Student: The target is a gammaproteobacterial protein containing a methylated-DNA-[protein]-cysteine S-methyltransferase DNA binding domain.

Target sequence: MTDRTVFYQTLAGIPQGYYTSYGRLADLCGVHVRQVQAWLRTLPRDTELPWFRIINSQRKITEHPGAPRQYQRLAEEGLIPDDRGRFPLDRYWPTSAPAGQNIKETQVRS

Starting nanobody, numbered sequentially: QVQLVESGGGLVQAGGSLRLACIASGRLFSKLVMAWFRQAPGKEREFVAAITSSGGSTYYGESVKGRFTISRDNAKNTVYLQMNRLKPEDTAVYFCAALFPGLSSYSDGGLYAFWGQGTQVTVSS

This is the structural model for those sequences.
């Protein structure tokens, strides 16, 4: 459950108008992708956390009954997919490699 | 933010023709798959036709294939349904709907994010 607090903080930290993938979220949280998927499934239906900003590694939303709502929520933030359903690469968060605050890099290189 | 408004419905005799239009508000229209559905009283909603965002592909329900033609004008944010050789069985409320392009099950109304309020088409015998 302490790992779940990191997940909530990381999910809440995805900026408006940006999205990330299940795998990148898992990497940021230090857990397996399967754990991120499980935590997303158990969010309350009325959550204020931006669950809709998480899509697959191909930058697409997998077809399922909730997909229209997810597309709609992303579109409300100006995120519009291309003709193949793919979201803009320049909004894939984090937008640059973790060149800033990398705890592992800071500890190893200094 | 897409709002869809249908027009062109009315009363027509069997064998006649009607052209429905659906005007979309907002900037998303050219990115969306557009479709028509219809619902007769006491029946389930039925897929009529769909057209891809570019207009490159069209899809039709079996009961309307060969009689109805879907088209779009992205400059006018408008999708059309040309209905020819109308039959009393075509009597229904016709709905315009929009689907995000990442979804491909065009006949599944549950996947459509945006819906119009509908326009009545009545075909008299």
């Amino acid at each position: 459950m302490t790992d779940r607090t990191v997940f909530y903080q990381t999910l809440a930290g995805i900026p408006q108008g940006y999205y990330t993938s299940y795998g990148r979220l898992a990497d940021l949280c230090g857990v397996h992708v399967r754990q991120v998927q499980a935590w997303l499934r158990t969010l309350p239906r009325d959550t204020e956390l931006p669950w809709f900003r998480i899509i697959n590694s191909q930058r697409k939303i997998t077809e399922h009954p909730g997909a229209p709502r997810q597309y709609q929520r992303l579109a409300e933030e100006g995120l519009i997919p291309d003709d193949r359903g793919r979201f803009p690469l320049d909004r894939y968060w984090p937008t640059s490699a973790p060149a800033g605050q990398n705890i592992k890099e800071t500890q190893v290189r200094s | 933010q897409v709002q869809l408004v249908e027009s062109g419905g009315g009363l027509v005799q069997a064998g006649g023709s009607l052209r429905l239009a659906c005007i979309a508000s907002g900037r998303l229209f050219s990115k969306l798959v557009m479709a028509w559905f219809r619902q007769a009283p006491g029946k389930e909603r039925e897929f009529v036709a769909a057209i891809t965002s570019s207009g490159g592909s069209t899809y039709y329900g079996e009961s309307v294939k060969g009689r109805f033609t879907i088209s779009r004008d992205n400059a006018k944010n408008t999708v059309y349904l040309q209905m020819n050789r109308l039959k009393p069985e075509d009597t229904a409320v016709y709905f315009c709907a929009a689907l995000f392009p990442g979804l491909s099950s065009y006949s599944d109304g549950g996947l459509y994010a945006f819906w119009g309020q509908g326009t009545q088409v009545t075909v008299s015998s």

Tutor: All structures and binding changes here are computational predictions, not observations.

Student: The first variant is G102D+L111R, in the binder's CDR3 loop. Gly102 grazes the target's Tyr71, Arg84 and Gly85, while Leu111 packs against its Glu63 and Pro68. True or false: predicted binding falls below the starting design's.

Tutor: True, far below, with no reliable pose. Two new charges may disrupt close packing, though their effects can't be separated.

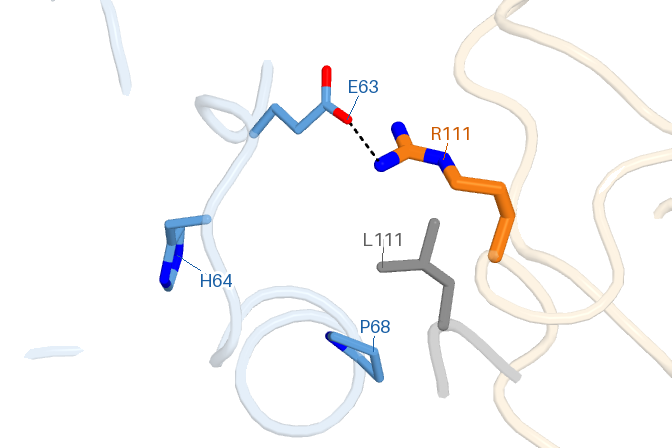
L111R near target Glu63, His64 and Pro68, with the old side chain gray, the new one orange and target residues blue. Here and below, any dashes link polar atoms that lie close in one sampled model; a bond that most other predictions lack is treated as absent in the text.

Student: Back on the starting design, take L103I+F114V in CDR3. Leu103 rests on target Glu63, Ala67 and Tyr71, and Phe114 on Gln72. What is the predicted effect?

Tutor: Decline. It is large, and the binder's placement becomes uncertain. Both positions stay hydrophobic, so shape or lost bulk may matter.

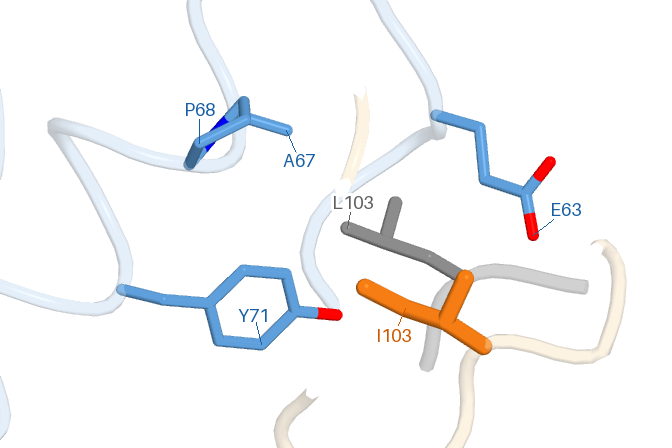
L103I beside target Glu63, Ala67, Pro68 and Tyr71.

Student: Would you expect F100V+G102L to help? Phe100, also in CDR3, lies against target Tyr71, Gln72, Ala75 and Pro81, and Gly102 makes only glancing contacts.

Tutor: No, it should hinder binding severely, and no convincing complex emerges. Valine probably covers less of that patch, while leucine may crowd the loop.

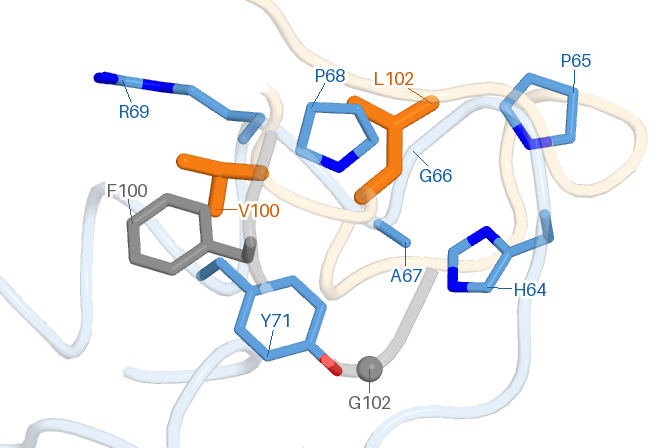
F100V+G102L overlaid on the earlier pose, near target His64, Pro68 and Tyr71.

Student: What's the verdict on S53K+F100D? Ser53, in CDR2, brushes target Asp83, and Phe100 covers the patch around Tyr71.

Tutor: Unfavorable: much weaker predicted binding, without a dependable pose. Lysine could in principle pair with Asp83, but burying aspartate in place of an aromatic ring is probably costly.

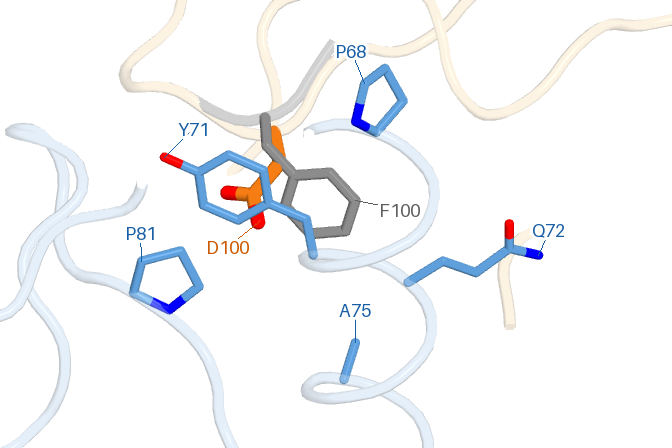
F100D overlaid on the earlier pose, near target Tyr71, Gln72, Ala75 and Pro81.

Student: Gly110, in CDR3, just reaches target Pro68. True or false: with G110W, the binder is predicted to bind less well.

Tutor: False, it is predicted to bind better and becomes the best design so far. Trp110 packs against target Glu63 and His64. Its broad ring apparently adds enough surface to outweigh two losses: the binder's Phe100 leaves Gln72, and its Ser105 stops hydrogen-bonding to Glu63.

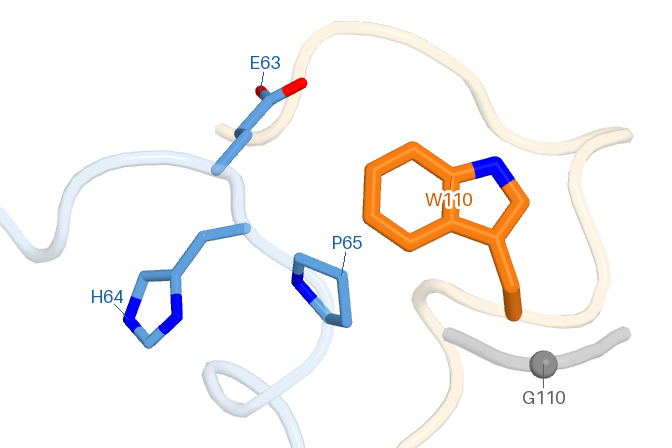
G110W beside target Glu63, His64 and Pro65.

Student: Keeping Trp110, consider L103Q+A113L. Leu103 contacts target Glu63 and Tyr71, and the backbone of Ala113, in CDR3, hydrogen-bonds to Gln72. A verdict on the prediction?

Tutor: Decline. The drop is steep and the pose unresolved. Glutamine makes a hydrophobic contact polar, and leucine may not fit where the backbone approaches the target so closely.

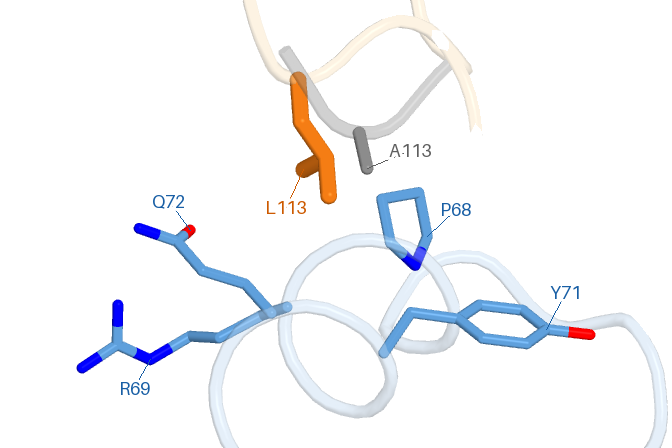
A113L near target Pro68, Arg69, Tyr71 and Gln72.

Student: Tyr112, in CDR3, hardly contacts target Pro68. Should Y112W help engagement?

Tutor: No, it should hinder it. Trp112 still only skims Pro68. The binder's Leu99, Phe100 and Ala113 gain packing on Tyr71, Ile80 and Pro68 respectively, but its Leu103 loses Glu63 and Tyr71. The larger ring may shift the loop unhelpfully.

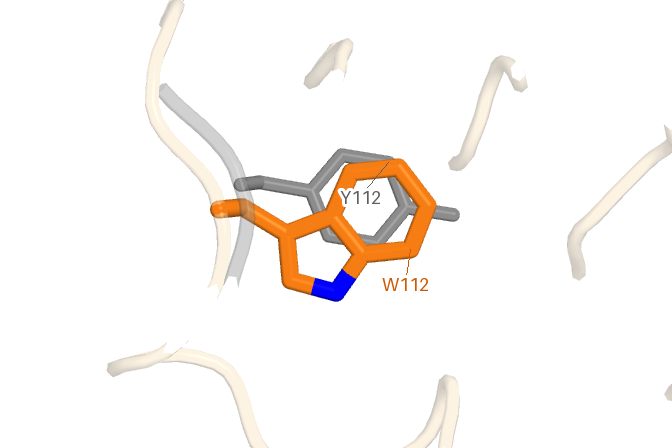
Y112W, with no target residue close enough to be drawn.

Student: What's the verdict on P101H+S104N in CDR3? Pro101 sits against target Asp83, and Ser104 hydrogen-bonds to Glu63 through both backbone and side chain.

Tutor: Unfavorable: far weaker predicted binding and no trustworthy placement. Losing proline's rigidity or serine's compact bonding geometry could each explain it.

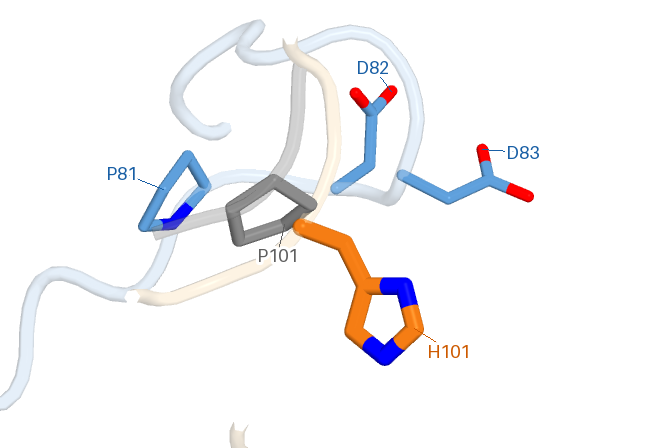
P101H near target Pro81, Asp82 and Asp83.

Student: Phe100 now packs against target Tyr71, Ala75 and Pro81, and Ala113 has its backbone bond to Gln72. True or false: F100V+A113R is predicted to bind less well than the best design so far.

Tutor: True, much less well, and the pose is uncertain. Shrinking the aromatic anchor and crowding the alanine site are both plausible causes.

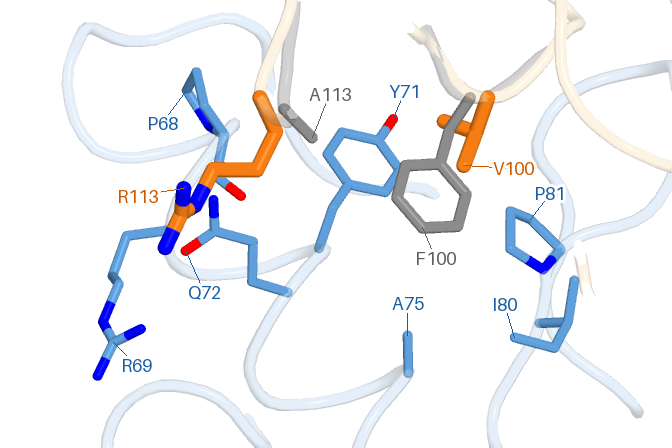
F100V+A113R overlaid on the earlier pose, near target Pro68, Tyr71, Gln72 and Pro81.

Student: Describe the predicted effect of W110F+A113V. Trp110 lies on target Glu63 and His64, and Ala113 bonds to Gln72.

Tutor: Decline. It is severe, leaving no reliable complex. Since even glycine at 110 allows a pose in the starting design, I suspect the branched valine, though nothing isolates it.

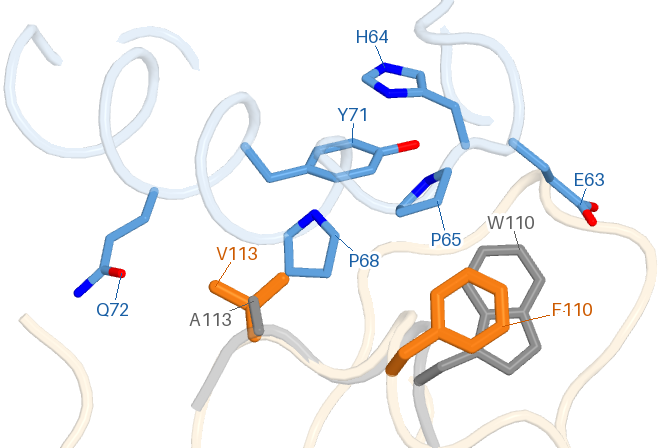
W110F+A113V near target Glu63, His64, Pro68 and Gln72.

Student: Would you expect S53P+F114W to help? Ser53 lightly touches target Asp83, and Phe114 rests on Gln72.

Tutor: Yes, it should help, and this becomes the best design so far. Pro53 has no consistent target contact, while Trp114 stays on Gln72. The binder's Phe100 gains Ile80 and its Ala113 gains Pro68, although Leu103 loses Tyr71. A broader ring may seat CDR3 better, or proline may stiffen CDR2; neither can be credited alone.

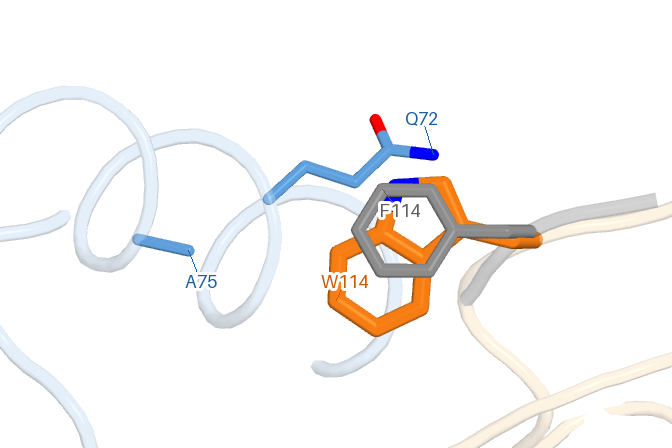
F114W beside target Gln72 and Ala75.

Student: Carrying those forward, what's the verdict on P101M+L103F? Pro101 contacts target Asp83, and Leu103 contacts Glu63.

Tutor: Unfavorable: weaker predicted binding. Met101 keeps Asp83, and Phe103 reaches Tyr71 as well as Glu63, so the contacts don't explain it. Perhaps the loop misses proline's stiffness.

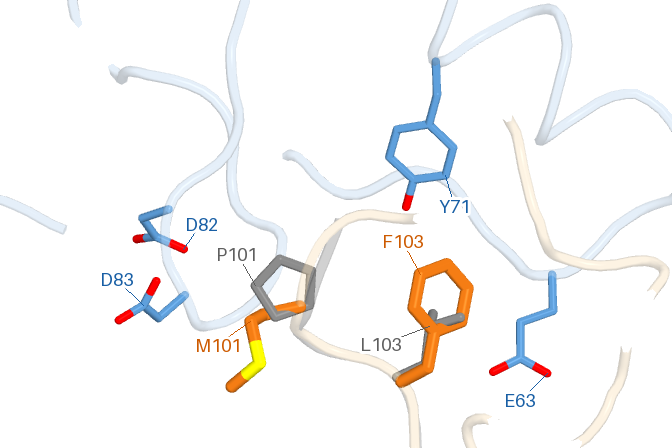
P101M+L103F near target Glu63, Tyr71, Asp82 and Asp83.

Student: Trp110 covers target Glu63 and His64, while Tyr112 grazes Pro68. True or false: W110G+Y112N lowers predicted binding.

Tutor: True, sharply, with no settled pose. Glycine gives up the packing that tryptophan brings, and Tyr112 may support the loop despite making so little target contact.

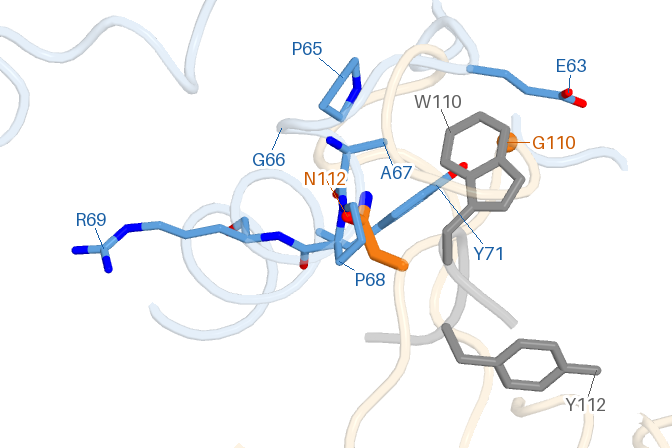
W110G+Y112N overlaid on the earlier pose, near target Glu63, Pro65 and Pro68.

Student: A verdict on the prediction on L28S+W110V? Leu28, in CDR1, packs against target Ile80, and Trp110 against Glu63 and His64.

Tutor: Decline. It is large, and the binder finds no convincing position. Both side chains shrink, probably giving up packing at two separate sites.

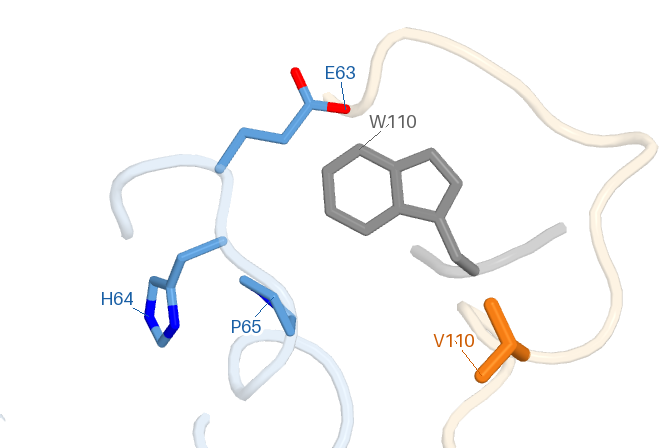
W110V beside target Glu63, His64 and Pro65.

Student: Leu111 leans on target Glu63. Would you expect L111F to help?

Tutor: No, it should hinder engagement badly. Phe111 still packs against Glu63, while the binder's Lys31 loses Ile80. That hardly explains so large a drop, but a flat, bulky ring may distort a site that fits leucine.

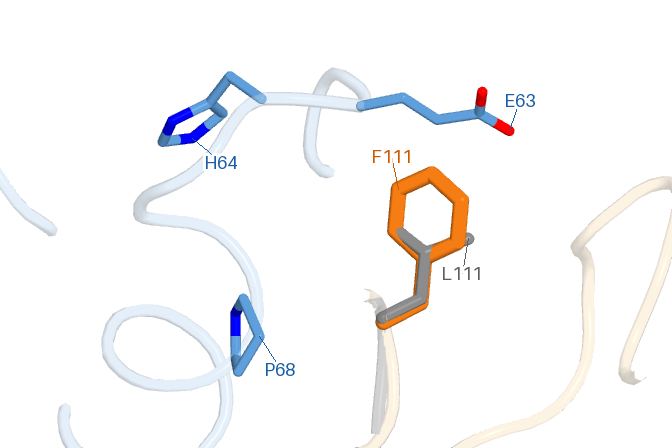
L111F near target Glu63, His64 and Pro68.

Student: In the best design so far, Ser104 only brushes target Glu63. What's the verdict on S104H?

Tutor: Unfavorable: weaker predicted binding. His104 brushes Glu63 too, so the contacts offer no explanation. This part of the loop may prefer a small side chain.

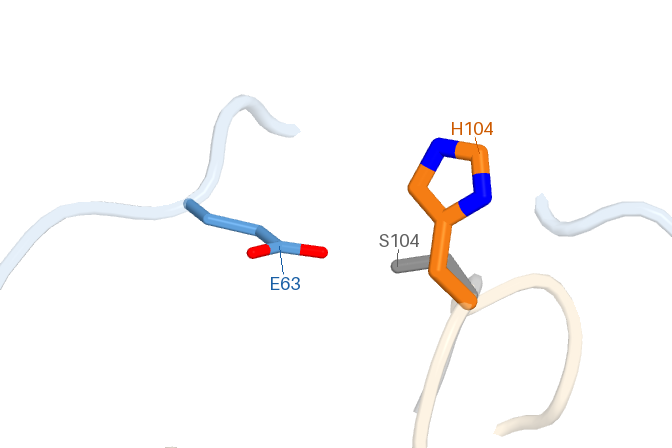
S104H beside target Glu63.

Student: Leu28 rests on target Ile80, and Leu103 on Glu63. True or false: L28Y+L103V is predicted to bind less well.

Tutor: False, predicted binding improves, making it the best design so far. Tyr28 packs against Ala75 and Ile80 and hydrogen-bonds to the backbone of Ala75. Val103 only skims Glu63 and Tyr71, and the binder's Lys31 loses Ile80. Tyrosine's ring and hydroxyl look like the source of the gain, but the two substitutions aren't separated.

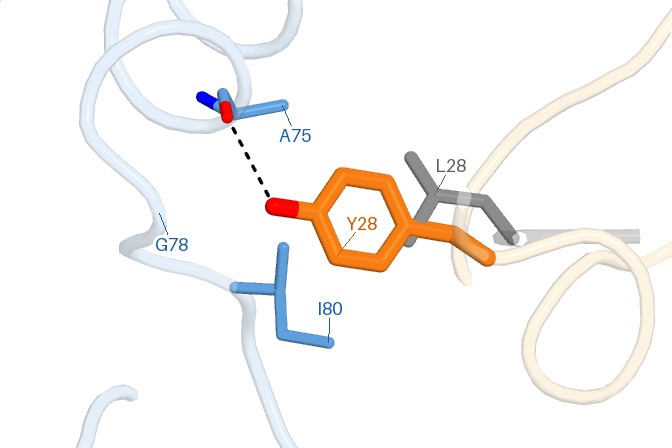
L28Y near target Ala75, Gly78 and Ile80.

Student: On that design, Pro101 still contacts target Asp83. What is predicted for P101Y?

Tutor: Decline. It is a large one. Tyr101 keeps the Asp83 contact, but the binder's Gly102 loses its backbone hydrogen bond to target Lys60. Proline probably holds the neighboring backbone in position.

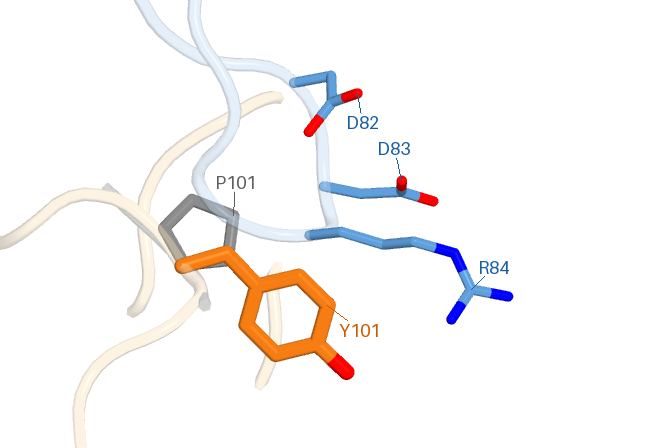
P101Y near target Asp82, Asp83 and Arg84.

Student: Would you expect G102I+L111G to help? Gly102 makes that backbone bond to target Lys60, and Leu111 packs against Glu63.

Tutor: No, it should hinder binding greatly, and no credible pose remains. Isoleucine may restrict a backbone that needs glycine's freedom, while glycine at 111 removes a packing side chain.

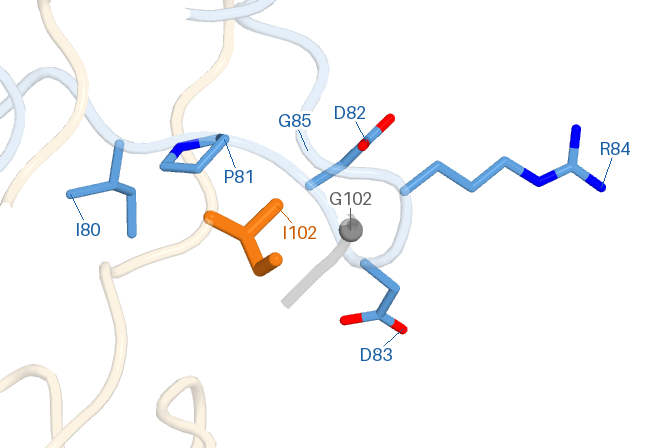
G102I overlaid on the earlier pose, near target Pro81, Asp83, Arg84 and Gly85.

Student: Which design is best overall?

Tutor: The one carrying L28Y+S53P+L103V+G110W+F114W. It is predicted to bind far better than the start, with a confidently modelled interface.

Final sequence: QVQLVESGGGLVQAGGSLRLACIASGRYFSKLVMAWFRQAPGKEREFVAAITPSGGSTYYGESVKGRFTISRDNAKNTVYLQMNRLKPEDTAVYFCAALFPGVSSYSDGWLYAWWGQGTQVTVSS

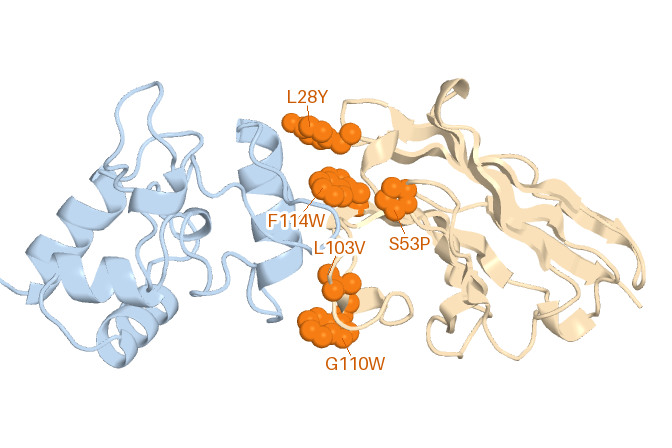
The final complex, with the target pale blue, the binder pale orange and side chains that differ from the start as orange spheres.

Student: So what does this target want from a binder?

Tutor: The predictions favor aromatic side chains spread over its helix and neighboring loops. The binder's Phe100 covers target Tyr71, Ile80 and Pro81; Trp110 covers Glu63 and His64; Trp114 covers Gln72 and Ala75; and Tyr28 packs against Ala75 and Ile80 while bonding to the Ala75 backbone. Of these, only Trp110 has its benefit shown in isolation.

Between them, the predictions favor compact binder residues: rigid Pro101 against Asp83, Gly102 bonding to Lys60, Ser104 bonding to Glu63, Leu111 packed against Glu63, and Ala113 touching Pro68 and bonding to Gln72. Positions 53 and 103 can make do with little direct contact.

Avoid adding bulk indiscriminately, since larger aromatic residues at 101, 104, 111 and 112 each weaken predicted binding on their own. Shrinking Phe100 or Trp110, enlarging Gly102 or Ala113, and introducing charges into CDR3 also look unfavorable, though that evidence comes only from paired substitutions.